# A nanobody against a Streptomyces DUF2188 domain-containing protein

The surface this nanobody covers on its target, a DUF2188 domain-containing protein from Streptomyces, is made of strands and their neighbouring loops. One loop is acidic, the strands expose aromatic and basic side chains, and other loops are rich in proline.

Target sequence: METQRYTIGKRDEEGFYPVTVDQTPAGTVHRRHGSWYATMPGHPVQRAADRHQAAAHLVTLIDQGKRPPSPLRPPSTHPPTGCAPP

Starting nanobody (VHH): EVQLVESGGGLVQAGGSLRLSCAASGFIFSEYRMTWYRQAPGKEREWVAAIDSANMTFYADSVKGRFTISRDNSKNTVYLQMNSLKPEDTAVYYCNVKVIRRGRPTENYWGQGTQVTVSS

Predicted starting complex, target first:
């Protein structure tokens, strides 16, 4: 039995599927014009034949030591002033 | 901290045009998909358009052919050109980004919104 390194989540309303690798968000996959595309912020979009091959690209990036970038700004000093809208 | 500030909303007659802007800060703008949503009173928020880091564009069926999303990475700004406006386009328009960080849940950020009102 192969240990699965990724999970493809529910398709969002924009048509993108969130992908976690090793229980951590890594990027998204989506379908366009019969091809699948994997996106990790800060890295080139990669094309694949199906959603699992697209998600495997994100695993490969993680294994190469790549990761989604951190925001460039200093730690936030602007705390929320109220509850998040329902 | 991520901040998104929409502008360019207003009152326009049906058939008219508006251009919305969303100025972004607190993240590396060029690396992220930017998205427009809208919410009319008493209705759920509705996706409108998205533009990814490779400049691929995506549109809800209700706006295809009338709206154009674009981005200018040198100004950290995403735009929504809205043509052939209809009264059913009346809503508050919101800019959105989903920030992905290792070891954390994906964080969803919204602007304050800009009102668009289309009269007959």
């Amino acid at each position: 039995m192969e240990t699965q390194r990724y999970t493809i989540g529910k398709r969002d309303e924009e048509g993108f599927y969130p992908v976690t690798v090793d229980q951590t968000p890594a990027g998204t996959v989506h379908r366009r014009h019969g091809s699948w595309y994997a996106t990790m912020p800060g890295h080139p979009v990669q094309r694949a034949a199906d959603r699992h091959q697209a998600a495997a690209h994100l695993v490969t990036l993680i294994d190469q030591g790549k990761r989604p970038p951190s925001p460039l700004r200093p730690p936030s000093t602007h705390p929320p002033t109220g509850c998040a809208p329902p | 901290e991520v901040q998104l500030v929409e502008s360019g909303g207003g009152l326009v007659q049906a058939g008219g045009s508006l251009r919305l802007s969303c100025a972004a800060s607190g993240f590396i703008f060029s690396e992220y998909r930017m998205t427009w949503y809208r919410q009319a009173p008493g209705k759920e928020r509705e996706w409108v358009a998205a533009i990814d880091s490779a400049n691929m564009t995506f549109y809800a069926d209700s706006v295809k052919g009338r709206f154009t999303i674009s981005r200018d990475n040198s100004k950290n700004t995403v735009y929504l050109q809205m043509n052939s406006l209809k009264p059913e386009d009346t809503a508050v328009y919101y800019c959105n980004v989903k920030v992905i960080r290792r070891g954390r849940p994906t964080e969803n950020y919204w602007g304050q919104g800009t009102q668009v009102t289309v009269s007959s």

All structures and effects on binding here are computed estimates, plausible perhaps, but not measured. Residues are numbered sequentially along each chain, not by an antibody scheme. Each trial is compared with the parent sequence, the best design up to that point.

## The binder's loops across the site

Trial 1 makes R33S+P105R on the binder, and predicted affinity is greatly decreased relative to the parent sequence. Binder R33, in CDR1, forms salt bridges with target D12 and E14 and rests against F16, while P105, in CDR3, only grazes target P25. The variant cannot be placed reliably. Serine has neither the charge nor the reach of arginine, a likely cost, although the two edits are not separated here.

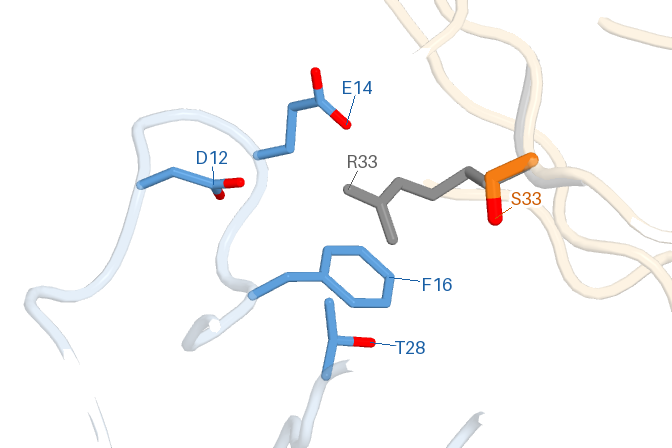
R33S near target D12, E14 and F16, with the variant laid onto the earlier pose; the old side chain is gray, the new one orange and the target's residues blue. The close-ups each come from a single predicted structure, whose polar contacts are dashed; the description keeps to bonds found in a majority of the models.

Trial 2, Y32H+R102P, is flagged for a predicted affinity loss. In the parent sequence, Y32 of CDR1 lies against target P41, and R102 of CDR3 touches target T24 and the like-charged R67. The variant's position is uncertain, so its contacts cannot show which edit is responsible.

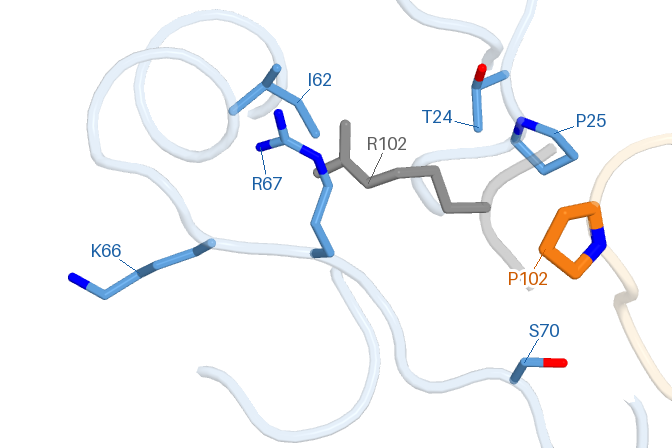
R102P, with target residues including T24, K66 and R67.

In trial 3, the model suggests that F27Y+F58L leaves affinity lower than before. Binder F27, in CDR1, hardly reaches target P71, whereas F58, in CDR2, sits against target F16, H30 and R32. Leucine may cover that patch less well than a flat ring, but with paired edits and no dependable pose this remains a guess.

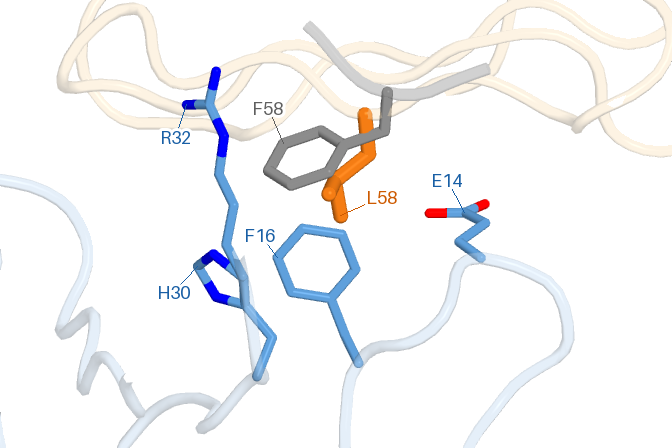
F58L beside target F16, H30 and R32.

## The target's acidic loop

Once R33F is in the sequence, in trial 4, affinity is expected to be far lower. No trustworthy placement emerges. Phenylalanine offers bulk but cannot replace the salt bridges to target D12 and E14, which suggests that the charge of binder R33 matters.

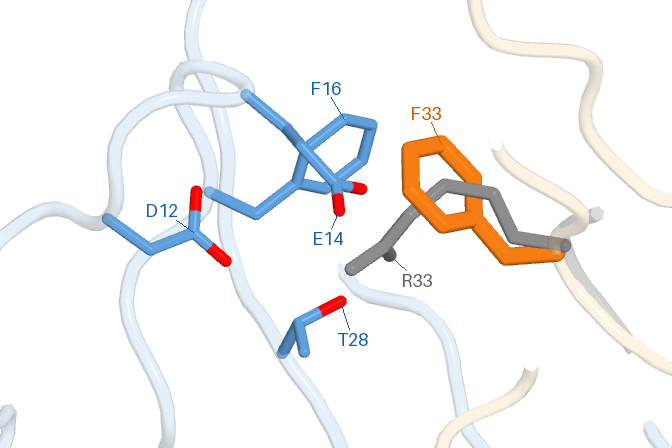
R33F laid onto the earlier pose, near target D12, E14 and F16.

Trial 5 puts T35K into CDR1, and computed affinity falls sharply. Binder T35 touches target E14 and hydrogen-bonds to it. Lysine might seem a natural partner for glutamate, but it is probably too long for a place where threonine already reaches. The variant's structure is too uncertain to confirm this.

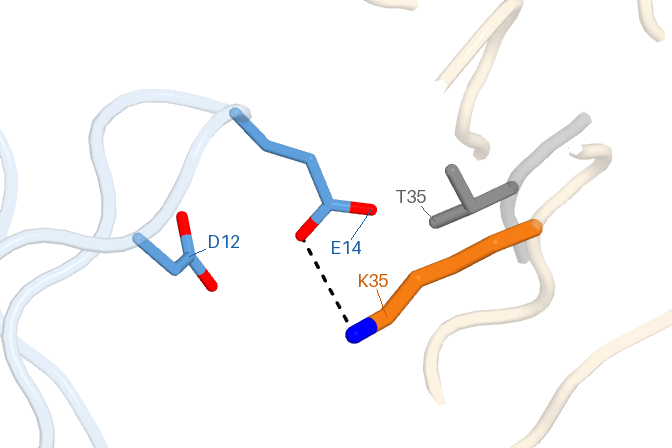
T35K beside target D12 and E14.

Trial 6, K98N, signals a large predicted loss of affinity. Binder K98, in CDR3, forms a salt bridge with target E14. The variant has no well-defined pose, but the shorter, neutral asparagine presumably gives up that pairing.

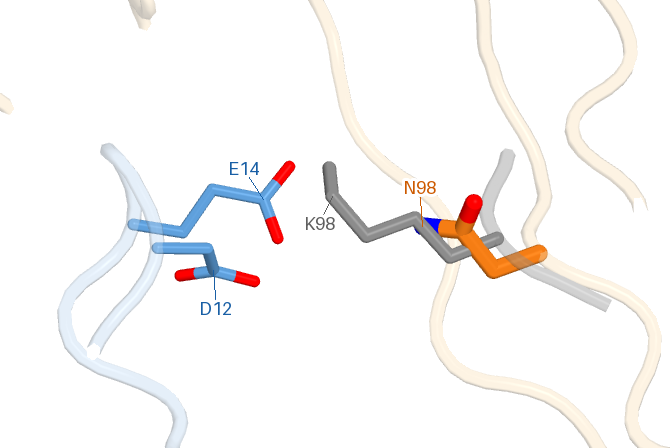
K98N beside target D12 and E14.

In trial 7, the model suggests that K98R lowers affinity, though less severely. Arginine retains the charge that faces target E14, which may soften the loss, while its broader tip may fit differently in this parent sequence. Its contacts cannot be assigned, and the starting design remains the parent sequence.

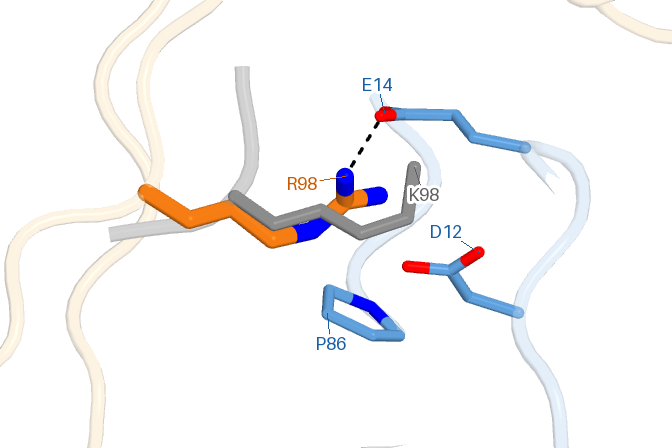
K98R with target D12, E14 and P86.

## The proline-rich loops

With R101I+R102L in CDR3, in trial 8, affinity is expected to be about unchanged. Binder I101 touches target P71 as the arginine does. L102 stays against target R67 without the like charge, but loses T24. Gains and losses may cancel, or both may be small. The pair is not carried forward.

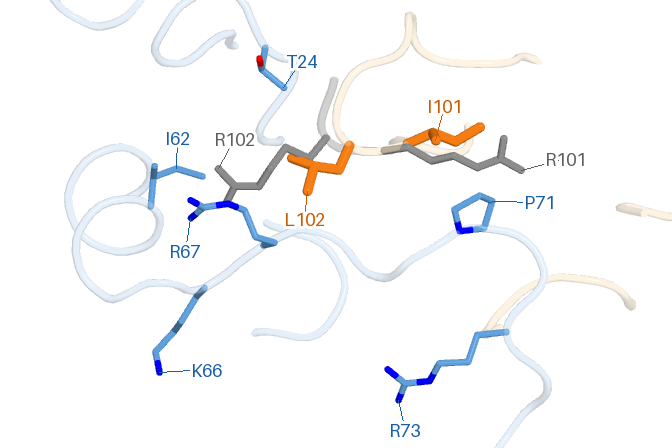
R101I+R102L, with target residues including T24, R67 and P71.

Trial 9 makes E31H+R102P, and predicted affinity is increased. In CDR1, binder E31 touches only target G42, whereas H31 also meets P41. Binder P102 leaves target T24 and R67 and lightly brushes P68 and P69. Added ring contact and relief of charge repulsion are both plausible, but neither edit can take the credit alone. R102P also appears in the losing pair of trial 2, so its companion edit evidently matters. Both edits enter the parent sequence.

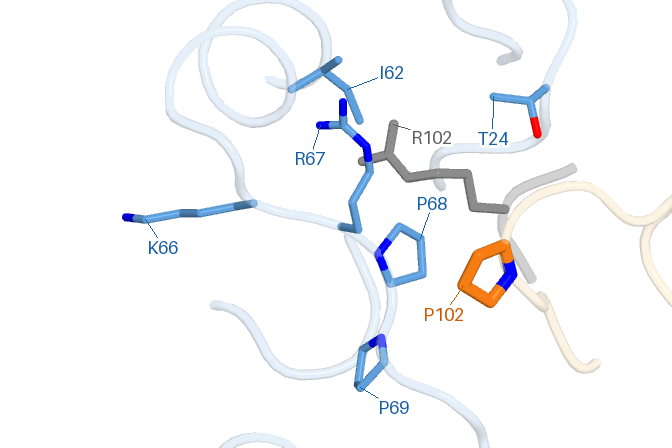
R102P among target T24, R67, P68 and P69.

Trial 10, Y32F, is flagged for a loss of modelled affinity. Either ring on the binder rests against target P41, so the contacts do not explain why removing the hydroxyl is costly.

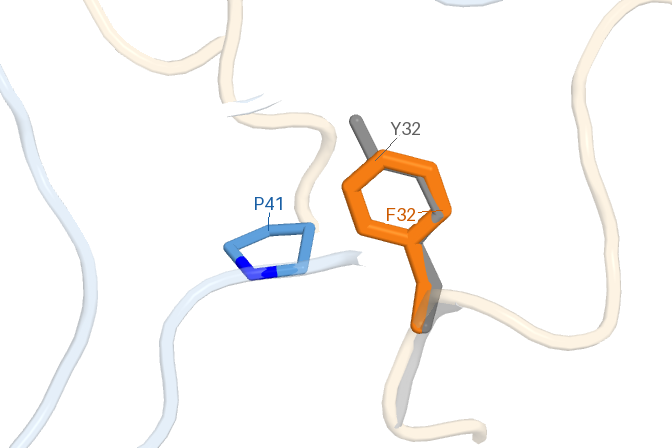
Y32F beside target P41, with the old binder laid onto the new pose.

In trial 11, the model suggests that Y32R leaves affinity far lower than before. The new arginine touches target P71 instead of P41. Binder I100, in CDR3, also loses its contacts with target G27, P41 and P68, although binder Y37, in the framework, gains a hydrogen bond to target E13. The tyrosine at position 32 may therefore help to seat I100 as well as covering P41 itself.

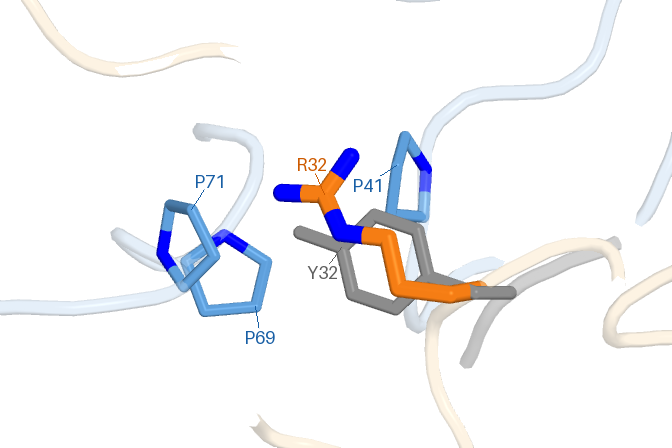
Y32R with target P41, P69 and P71.

Once R101Y is in the sequence, in trial 12, affinity is predicted to be higher. Binder R101 touches only target P71, while the tyrosine extends to P74 and P75 too. Aromatic faces associate well with proline rings, a likely reason for the gain. R101Y is carried forward.

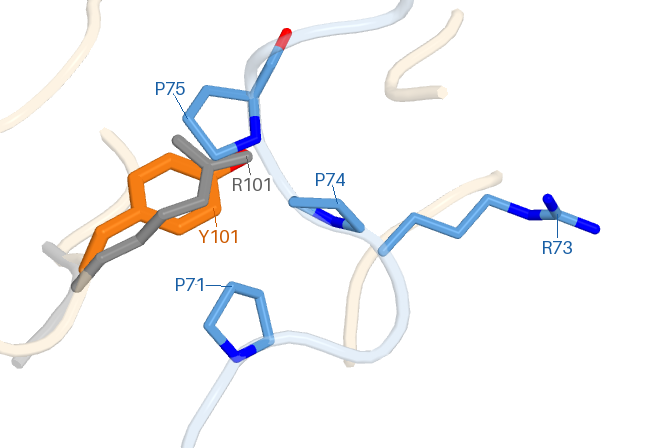
R101Y beside target P71, R73, P74 and P75.

## The strand face under CDR2

Trial 13 places F58E on the binder, and predicted affinity is greatly decreased. The glutamate keeps contact with target R32 and forms a salt bridge with it, but the phenylalanine's contacts with target F16 and H30 disappear and the binder shifts. A new charge pair apparently cannot repay the loss of a ring that covers the whole patch.

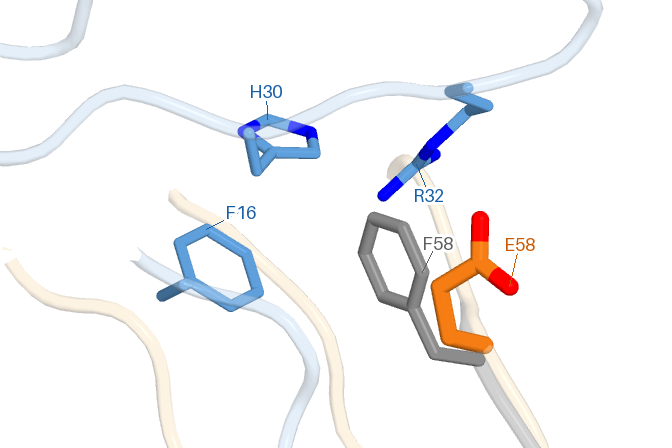
F58E facing target F16, H30 and R32.

## CDR1 and CDR3, from the prolines to the acidic loop

Trial 14, H31Y, signals a predicted affinity gain. Binder Y31 keeps the histidine's contacts with target P41 and G42 and adds P69. Across glutamate, histidine and tyrosine, this position touches progressively more proline surface, suggesting that the larger ring usefully spans both target loops. H31Y joins the parent sequence.

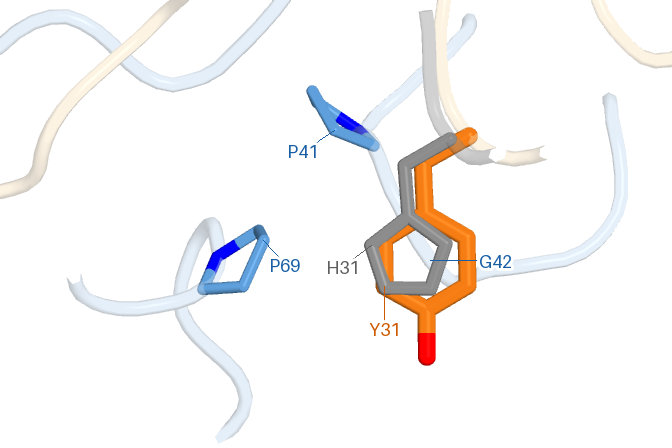
H31Y beside target P41, G42 and P69.

In trial 15, the model suggests that I28V+R33M leaves affinity lower. In CDR1, position 28 trades contact with target L72 for a hydrogen bond between its backbone and that of P71. Binder M33 touches target F16 and T39 but lacks the salt bridges to D12 and E14.

The binder also moves. Its T35 loses contact with target E14, and its Y37 loses the hydrogen bond to that residue. In exchange, binder Y31 gains a backbone hydrogen bond with target G42, binder Y32 meets target P71, and binder R45 forms a salt bridge with target E14. Disruption at the acidic loop would fit the other losses involving position 33, but I28V may contribute.

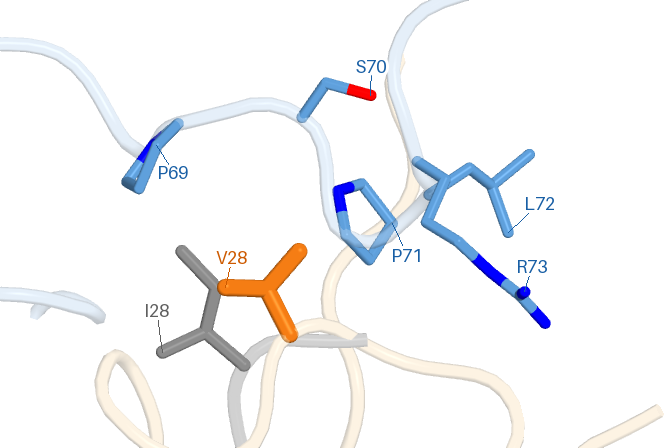
I28V, with target residues including P71 and L72.

With I28R+T106Y in the sequence, in trial 16, affinity is expected to stay about where it is. Binder R28 keeps target L72, adds P69 and hydrogen-bonds to the backbone of S70. In CDR3, where T106 only skims target P25, Y106 lies against P18 and P25 and hydrogen-bonds to the backbone of V19 and G27. Binder Y101 also picks up target S70. The added contacts do not explain the flat result, though burying polar groups can cost as much as their bonds return. Neither edit is kept.

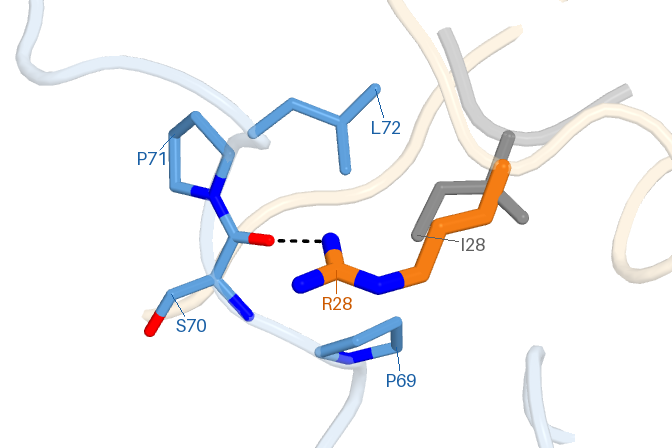
I28R beside target P69, S70, P71 and L72.

Trial 17 makes K98R+G103E, and predicted affinity roughly matches that of the parent sequence. Binder R98 forms salt bridges with target D12, E13 and E14, where lysine pairs only with E14. Further along CDR3, G103 has a faint contact with target T24 and E103 makes no lasting one, while binder I28 loses target L72. K98R alone is unfavourable in trial 7, but both the parent sequence and the accompanying edit differ here, so the cause of the difference is unclear. The pair is not adopted.

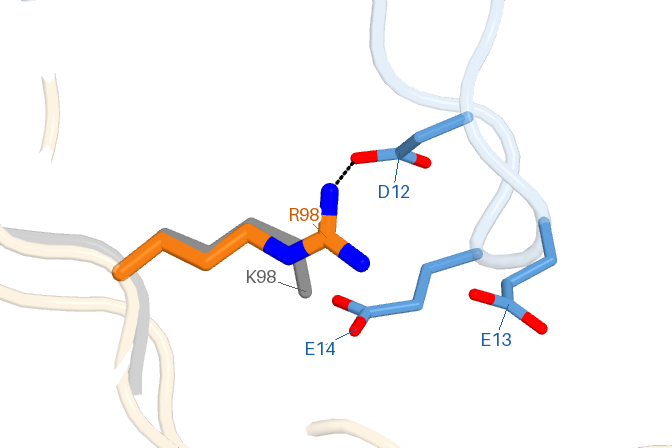
K98R facing target D12, E13 and E14.

## The interface as a whole

The best design overall comes from trial 14 and carries E31Y+R101Y+R102P relative to the start. Its predicted affinity is far higher than the starting design's, and its interface is modelled with moderate confidence.

Final nanobody: EVQLVESGGGLVQAGGSLRLSCAASGFIFSYYRMTWYRQAPGKEREWVAAIDSANMTFYADSVKGRFTISRDNSKNTVYLQMNSLKPEDTAVYYCNVKVIYPGRPTENYWGQGTQVTVSS

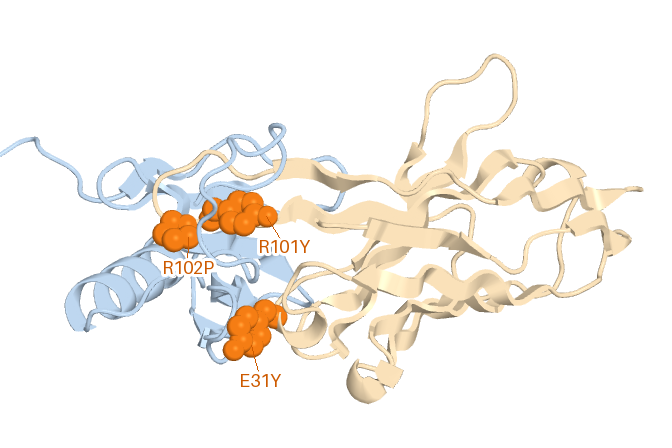
The whole final complex, with the target pale blue, the binder pale orange and the side chains that differ from the start as orange spheres.

The predictions favour a binder that surrounds target E14 with well-fitted partners: R33 and K98 for charge, the short T35 and framework Y37 for hydrogen bonds, and W47 for packing. On the strand face, they favour the aromatic ring of binder F58 against target F16, H30 and R32.

Toward the target's prolines, they favour tyrosines at binder positions 31, 32 and 101, alongside the nonpolar I100. In the final structure, Y101 retains only its contact with target P71, so its reach to P74 and P75 is less certain. Binder P102 fits against target P68, P69 and S70, although its benefit is never isolated.

The predictions argue against removing the positive charge at binder position 33 or 98, putting lysine at 35, replacing Y32 even with phenylalanine, or trading the ring at 58 for a salt bridge. Extra hydrogen bonds and charge pairs do not by themselves ensure higher predicted affinity. The clearest computed gains come from laying aromatic rings on the proline-rich loops while leaving the partners of the acidic loop intact.